# Mutating a minibinder against a bacterial nucleotidyltransferase domain

Our starting design was an 88-residue helical minibinder that laid its fourth and fifth helices against a bacterial polymerase beta nucleotidyltransferase domain-containing protein. Every structure and outcome here was predicted by computation, and none was measured in an assay.

Target: MDAAAHPALARLVALGGQDPDVLAVLLFGSRARGEASPESDIDVCLVLAGEPRSDLERAQKRLDYLAYSDLDVAVFQSLPLHIRSRVLKEGQVLFARDEEALYDVAFRTARAWEGFRHIHRQYLDEVSRG

Starting design: SILEALEFFLEADDDEIIEEIIKELIAEGDDEEDFEDVDMEKAKRPVRETRRDLRIMAEAGLPEDELIEKFEEAIRILKRQIRRLRRR

The site ran from target Asp55 to Asp72, along a helix and into an acidic loop. The binder's Ile56, Met57 and Ile77 covered the helix, with Met57 reaching target Leu56, Ala59, Gln60 and Leu63. Binder Glu49 and Asp53 paired with target Arg62, while binder Arg80 and Arg84 held the loop.

A script chose the mutations, and we compared each candidate with the best design so far, the baseline.

## 1. E49M/E66K/K70N

Binder Glu49 and Lys70 formed salt bridges with target Arg62 and Asp64, and binder Glu66 grazed target Gln60. The predicted verdict on changing all three was a large loss. No reliable pose emerged, so we could only suspect that removing two charge pairs at once was too costly.

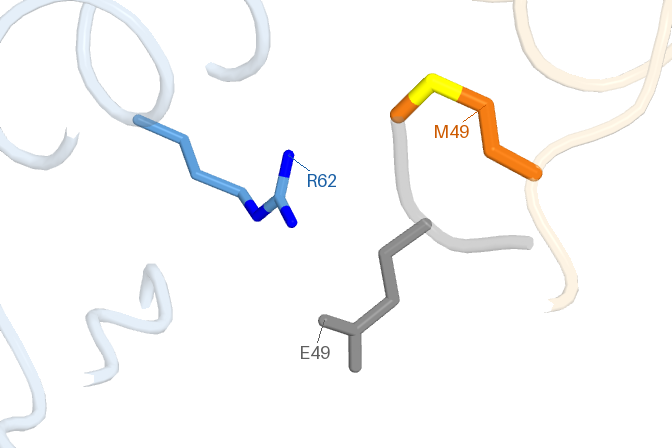
E49M near target Arg62, with the variant laid onto the earlier pose; in close-ups, old side chains are gray, new ones orange and target residues blue. These views use one predicted model apiece and draw its polar contacts as dashes; the text goes by what most predictions agree on, which may be fewer bonds.

## 2. E49Q/M57L/E73K

Besides Glu49, this candidate changed the broadly contacting Met57, and Glu73, which lay against target Ala67 near target Asp64. Once these mutations were introduced, the modelled interaction weakened sharply.

Gln49 still touched target Arg62, and Lys73 hydrogen-bonded to the backbone of target Ala67, but Leu57 no longer reached target Leu56 or Ala59. The pose shifted, and binder Arg80 lost its backbone hydrogen bonds. Branched leucine may have fitted poorly where flexible methionine had spread out.

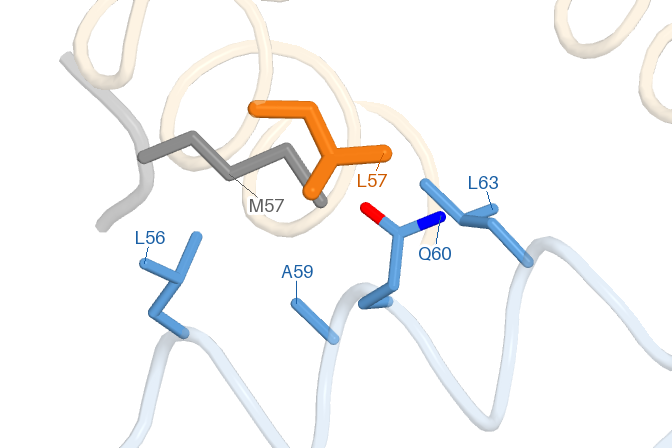
M57L with target Leu56, Ala59, Gln60 and Leu63.

## 3. T50I/R80K

Binder Thr50 brushed target Arg62 and Leu63. Binder Arg80 hydrogen-bonded to the backbone of target Leu66 and Ser69 and paired with target Asp70. Against the baseline, T50I/R80K was predicted to bind about equally well.

Ile50 stayed marginal, while Lys80 kept the salt bridge without the hydrogen bonds. Binder Arg45 replaced Arg84 as the partner of target Asp72. Keeping positive charge by the loop was perhaps enough.

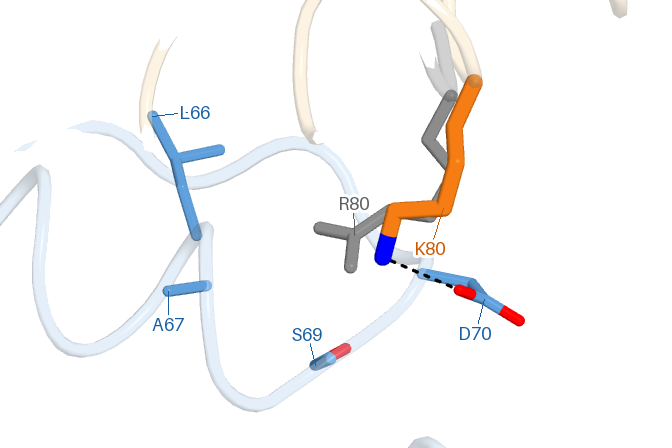
R80K with target Leu66, Ala67, Ser69 and Asp70.

## 4. E49Q/T50I

Here the binder's Glu49, partner of target Arg62, changed together with the lightly contacting Thr50. The computed verdict was neutral.

Gln49 only skimmed target Arg62 and Asp72, Ile50 settled against target Leu63, and binder Arg45 again took over target Asp72. The salt bridge at position 49 thus looked dispensable, although the new contacts may have compensated.

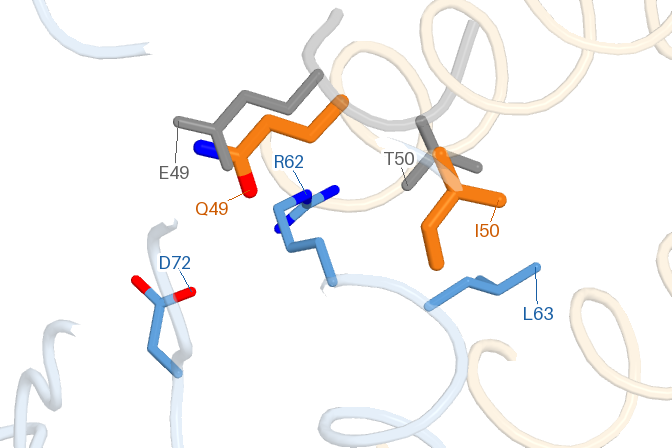
E49Q/T50I with target Arg62, Leu63 and Asp72.

## 5. D53E/R55M

Binder Asp53 nestled against target Ala59 and Leu63 while pairing with target Arg62; binder Arg55 had no lasting contact. With both mutated, predicted binding fell steeply, and the complex could not be modelled with confidence. Glutamate kept the charge, so its extra length was a plausible culprit, though R55M could also have contributed.

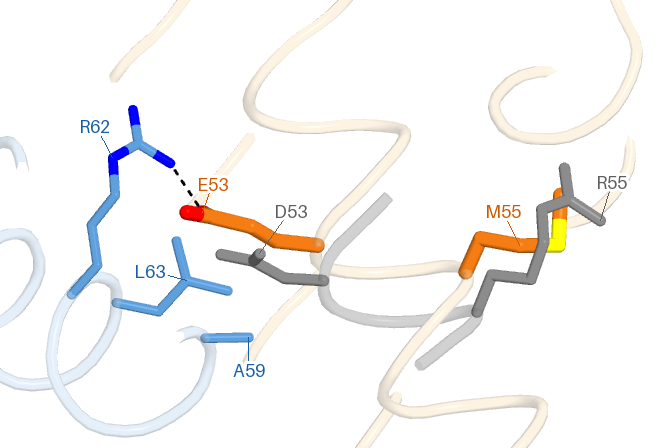
D53E/R55M with target Ala59, Arg62 and Leu63.

## 6. D53Q/I77W

This candidate altered Asp53 again, along with binder Ile77, which rested on target Leu66 and Ala67. The prediction was a poorer binder than the baseline.

Gln53 traded the salt bridge for a hydrogen bond to target Arg62. Trp77 left target Ala67, reaching target Asp72 and the backbone of target Leu71, and binder Arg84 lost its salt bridge. The new contacts apparently did not repay the lost charge pairs.

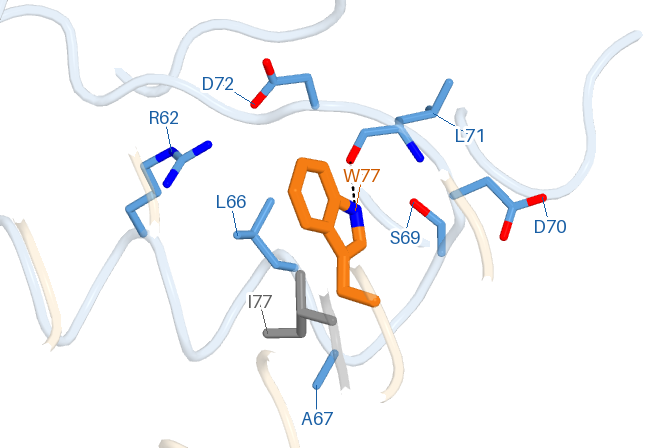
I77W with target Leu66, Ala67, Leu71, Asp72 and their neighbours.

## 7. P46N/I82L

Binder Pro46 only just reached target Arg62, and binder Ile82 made no consistent contact. The predicted verdict was a gain, and this candidate became the baseline.

Neither new residue held the target, but binder Lys42 gained a salt bridge with target Asp72. Removing a proline may have relaxed the fourth helix, and leucine generally suits helices better than isoleucine. The contacts alone did not settle the cause.

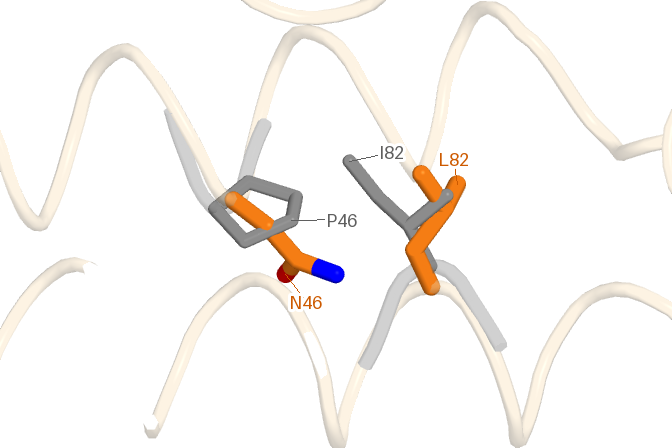
P46N/I82L, with no target residue close enough to be drawn.

## 8. R84E/R88D

In the new baseline, binder Arg84 paired with target Asp41 and Asp72 and hydrogen-bonded to the backbone of target Asp70. Binder Arg88 grazed target Glu39. Once both charges were reversed, the modelled interaction weakened.

Asp88 made no stable contact, and Glu84 sat near target Asp72, so repulsion had probably replaced attraction.

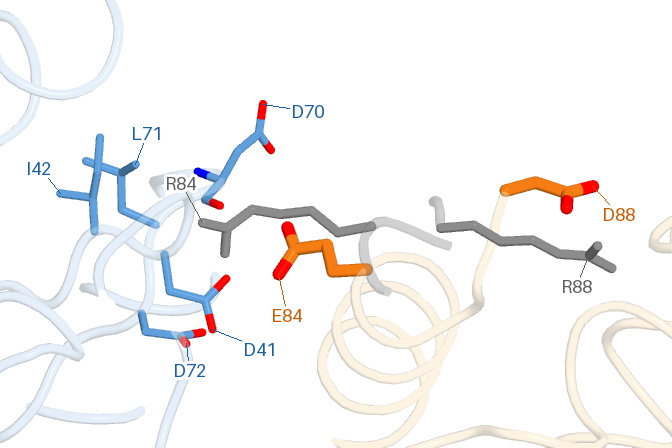
R84E/R88D with target Asp41, Asp70 and Asp72.

## 9. K70P/E73V/Q81A

On the binder's fifth helix, Lys70 paired with target Asp64, Glu73 touched target Ala67, and Gln81 skimmed target Leu66 and Asp72. This candidate was predicted to bind far more poorly, and it yielded no trustworthy pose. Proline was the natural suspect, since it removed a charge and could have kinked the helix.

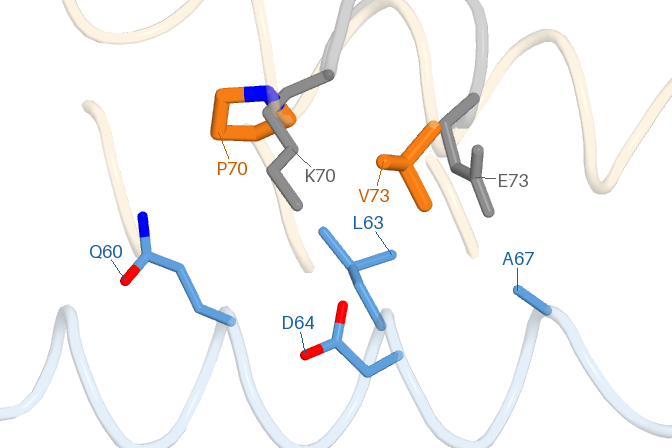
K70P/E73V with target Gln60, Leu63, Asp64 and Ala67.

## 10. D31I/L62M/R80K

Binder Asp31 had no regular target partner, and binder Leu62 leaned on target Leu56. Binder Arg80 now held target Asp70 and the backbone of target Leu66, Ala67 and Ser69. The computed verdict was neutral.

Ile31 stayed uninvolved, and Met62 moved to target Gln60. Lys80 kept the salt bridge and the bonds to target Leu66 and Ser69, again suggesting that lysine could stand in for arginine.

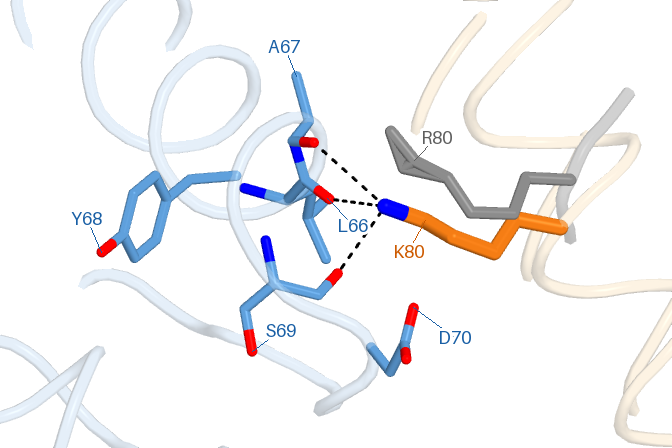
R80K with target Leu66, Ala67, Ser69 and Asp70.

## 11. D53A/R80H/R84N

The binder's Asp53, Arg80 and Arg84 all made salt bridges, the first with target Arg62 and the others with the acidic loop. With all three replaced, the predicted interaction weakened drastically. No dependable pose remained, probably because charge pairing had been stripped from both helices.

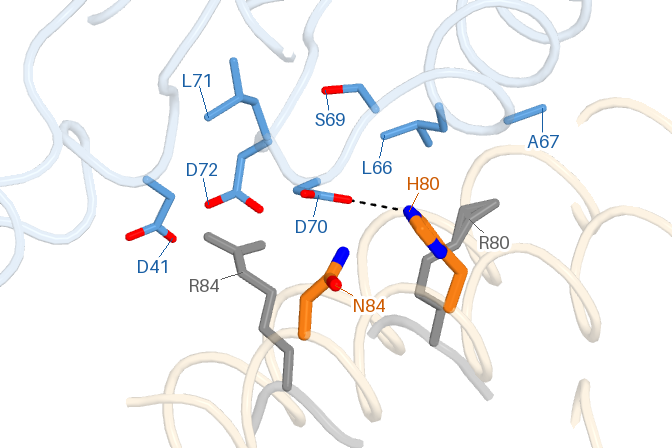
R80H/R84N with target Asp41, Leu66, Ser69, Asp70 and Asp72.

## 12. E73D/R80H/Q81L

Binder Glu73 touched target Ala67, Arg80 gripped the end of the target helix, and Gln81 made only glancing contact. Against the baseline, the result was expected to be a much poorer binder, and its placement was uncertain. Histidine, shorter and mostly uncharged, may have been unable to do arginine's job.

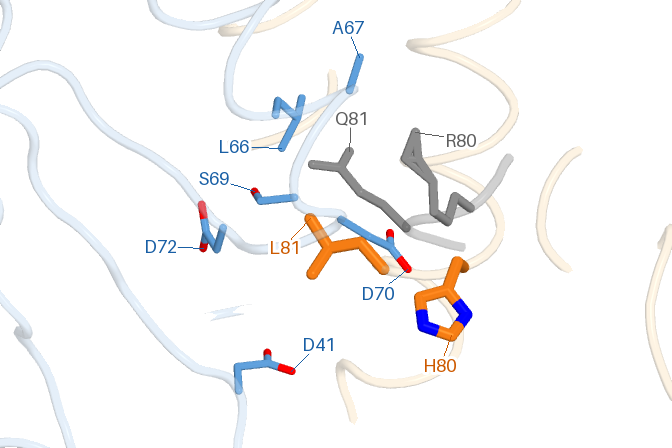
R80H/Q81L with target Leu66, Ala67, Ser69, Asp70 and Asp72.

## 13. D53Y/I56N/L62W

Binder Asp53 sat by target Ala59, Arg62 and Leu63. Binder Ile56 covered target Asp55, Leu56 and Ala59, and binder Leu62 also met target Leu56. The predicted verdict was a heavy loss, with no convincing pose. Two bulky rings and a polar amide probably spoiled a close, largely nonpolar fit.

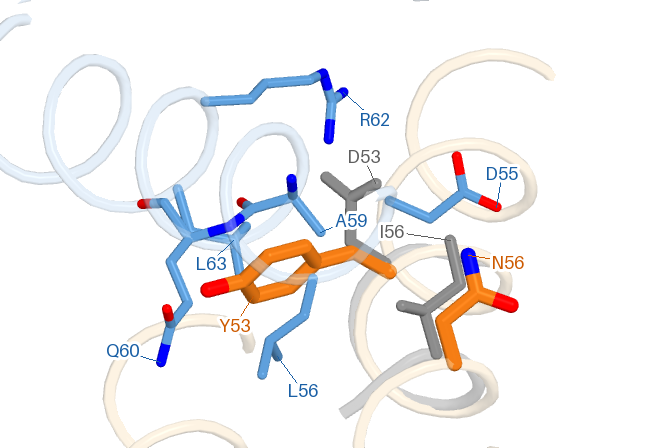
D53Y/I56N with target Asp55, Leu56, Ala59, Arg62 and Leu63, the variant laid onto the earlier pose.

## 14. A60G/R84M

Binder Ala60 touched target Leu56, while binder Arg84 bridged target Asp41 and Asp72. Once these mutations were introduced, modelled binding weakened.

Met84 found no steady partner, Gly60 only brushed target Leu56, and binder Ile56 and Leu62 both lost that leucine. Both ends of the interface loosened, and either could explain the result.

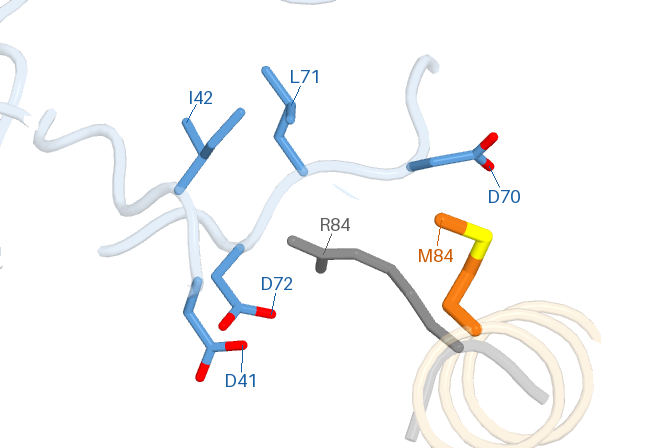
R84M with target Asp41, Asp70 and Asp72.

## 15. A60S/R80M

This candidate paired a change at Ala60, beside target Leu56, with one at Arg80, the hydrogen-bond donor at the end of the target helix. It was predicted to bind far worse than the baseline.

Ser60 kept its contact. Met80 lay against target Ser69 and Asp70 but made neither hydrogen bonds nor a salt bridge. A helix's C-terminal end exposes carbonyl oxygens that welcome a positive donor, so R80M was the likelier cause.

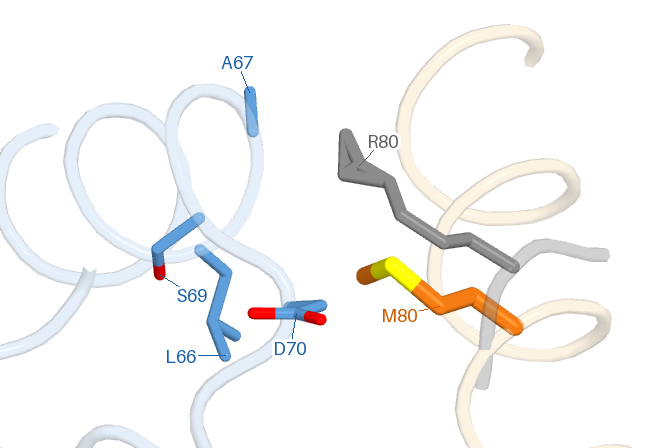
R80M with target Leu66, Ala67, Ser69 and Asp70.

## 16. E49M/E73G/R88Q

Binder Glu49 paired with target Arg62, Glu73 rested on target Ala67, and Arg88 grazed target Glu39. The computed verdict was a loss.

Met49 touched target Arg62 without a charge pair, Gln88 stayed marginal, and Gly73 lost contact. Since candidate 4 had tolerated an uncharged position 49, the helix-weakening glycine seemed more suspect.

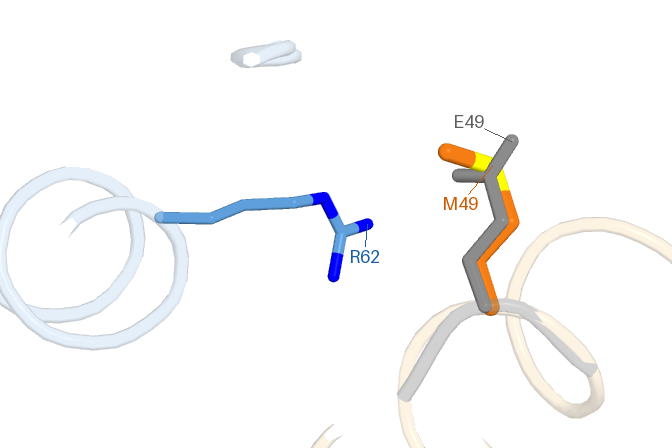
E49M with target Arg62.

## 17. T50F/I56Y/L62G

Binder Thr50 skimmed target Arg62 and Leu63, while binder Ile56 and Leu62 shared target Leu56. With these three changed, the predicted interaction weakened greatly, and no pose was credible. The aromatic rings may have crowded the target helix while glycine removed a nonpolar contact.

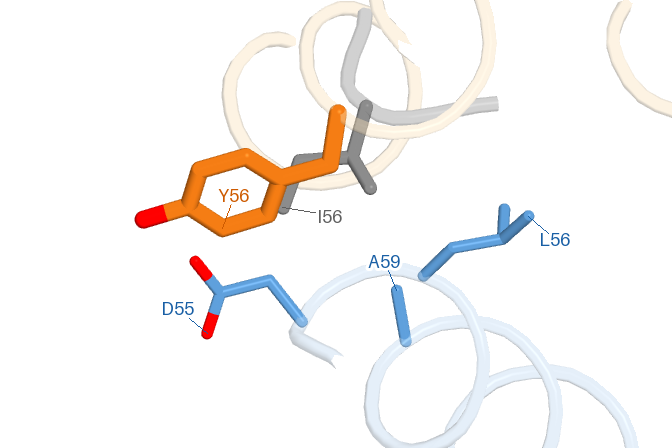
I56Y with target Asp55, Leu56 and Ala59.

## 18. E73Q/I75S/R80K

Binder Glu73 touched target Ala67, Ile75 had no persistent contact, and Arg80 held target Asp70 and the neighbouring backbone. This candidate was predicted to be a better binder, and it became the baseline.

Gln73 hydrogen-bonded to target Asp64 and lay against target Leu63 and Ala67, and binder Ile77 also reached target Leu63. Lys80 kept the backbone hydrogen bonds without the salt bridge, and Ser75 stayed uninvolved. Because R80K had appeared in two neutral candidates, swapping an acid for an amide beside target Asp64 was the likeliest benefit, though nothing isolated it.

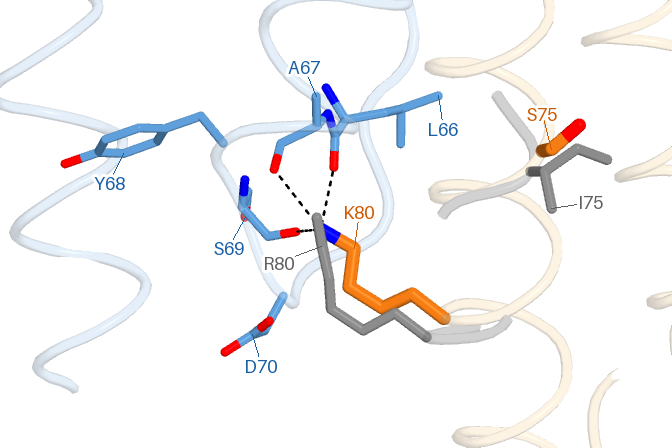
R80K/I75S with target Leu66, Ala67, Ser69 and Asp70.

## What the predictions favor

The best design carried P46N/E73Q/I75S/R80K/I82L. It was predicted to bind far better than the start, with a confidently modelled interface.

Final design: SILEALEFFLEADDDEIIEEIIKELIAEGDDEEDFEDVDMEKAKRNVRETRRDLRIMAEAGLPEDELIEKFEQASRILKKQLRRLRRR

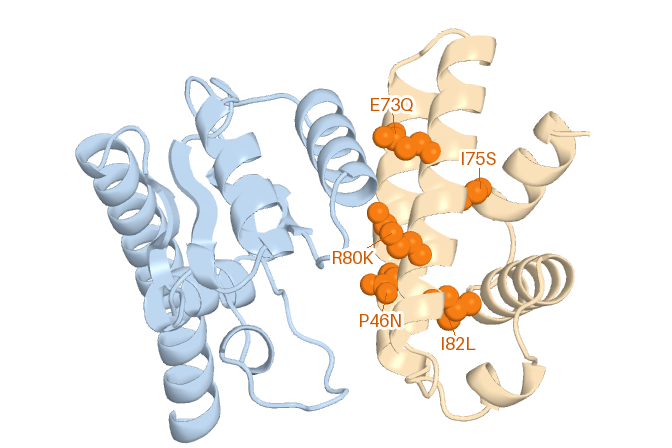
The final complex, with the target pale blue, the binder pale orange and side chains that differ from the start as orange spheres.

Most mutations came in groups, so these preferences remained inferences. Along target Leu56, Ala59, Leu63 and Leu66, the predictions favored a close nonpolar cover from binder Ile56, Met57, Ala60, Leu62 and Ile77. Target Arg62 was best served by a short acid, binder Asp53, while binder Glu49 was more negotiable. Target Asp64 suited binder Lys70 with a neutral Gln73 nearby.

At the end of the target helix and its acidic loop, the predictions favored long, positive side chains: lysine or arginine at binder position 80, arginine at 84, and support from Lys42. They argued against removing or reversing the charges at 80 and 84, against aromatic bulk on the contact face, and against proline or glycine in the binding helices.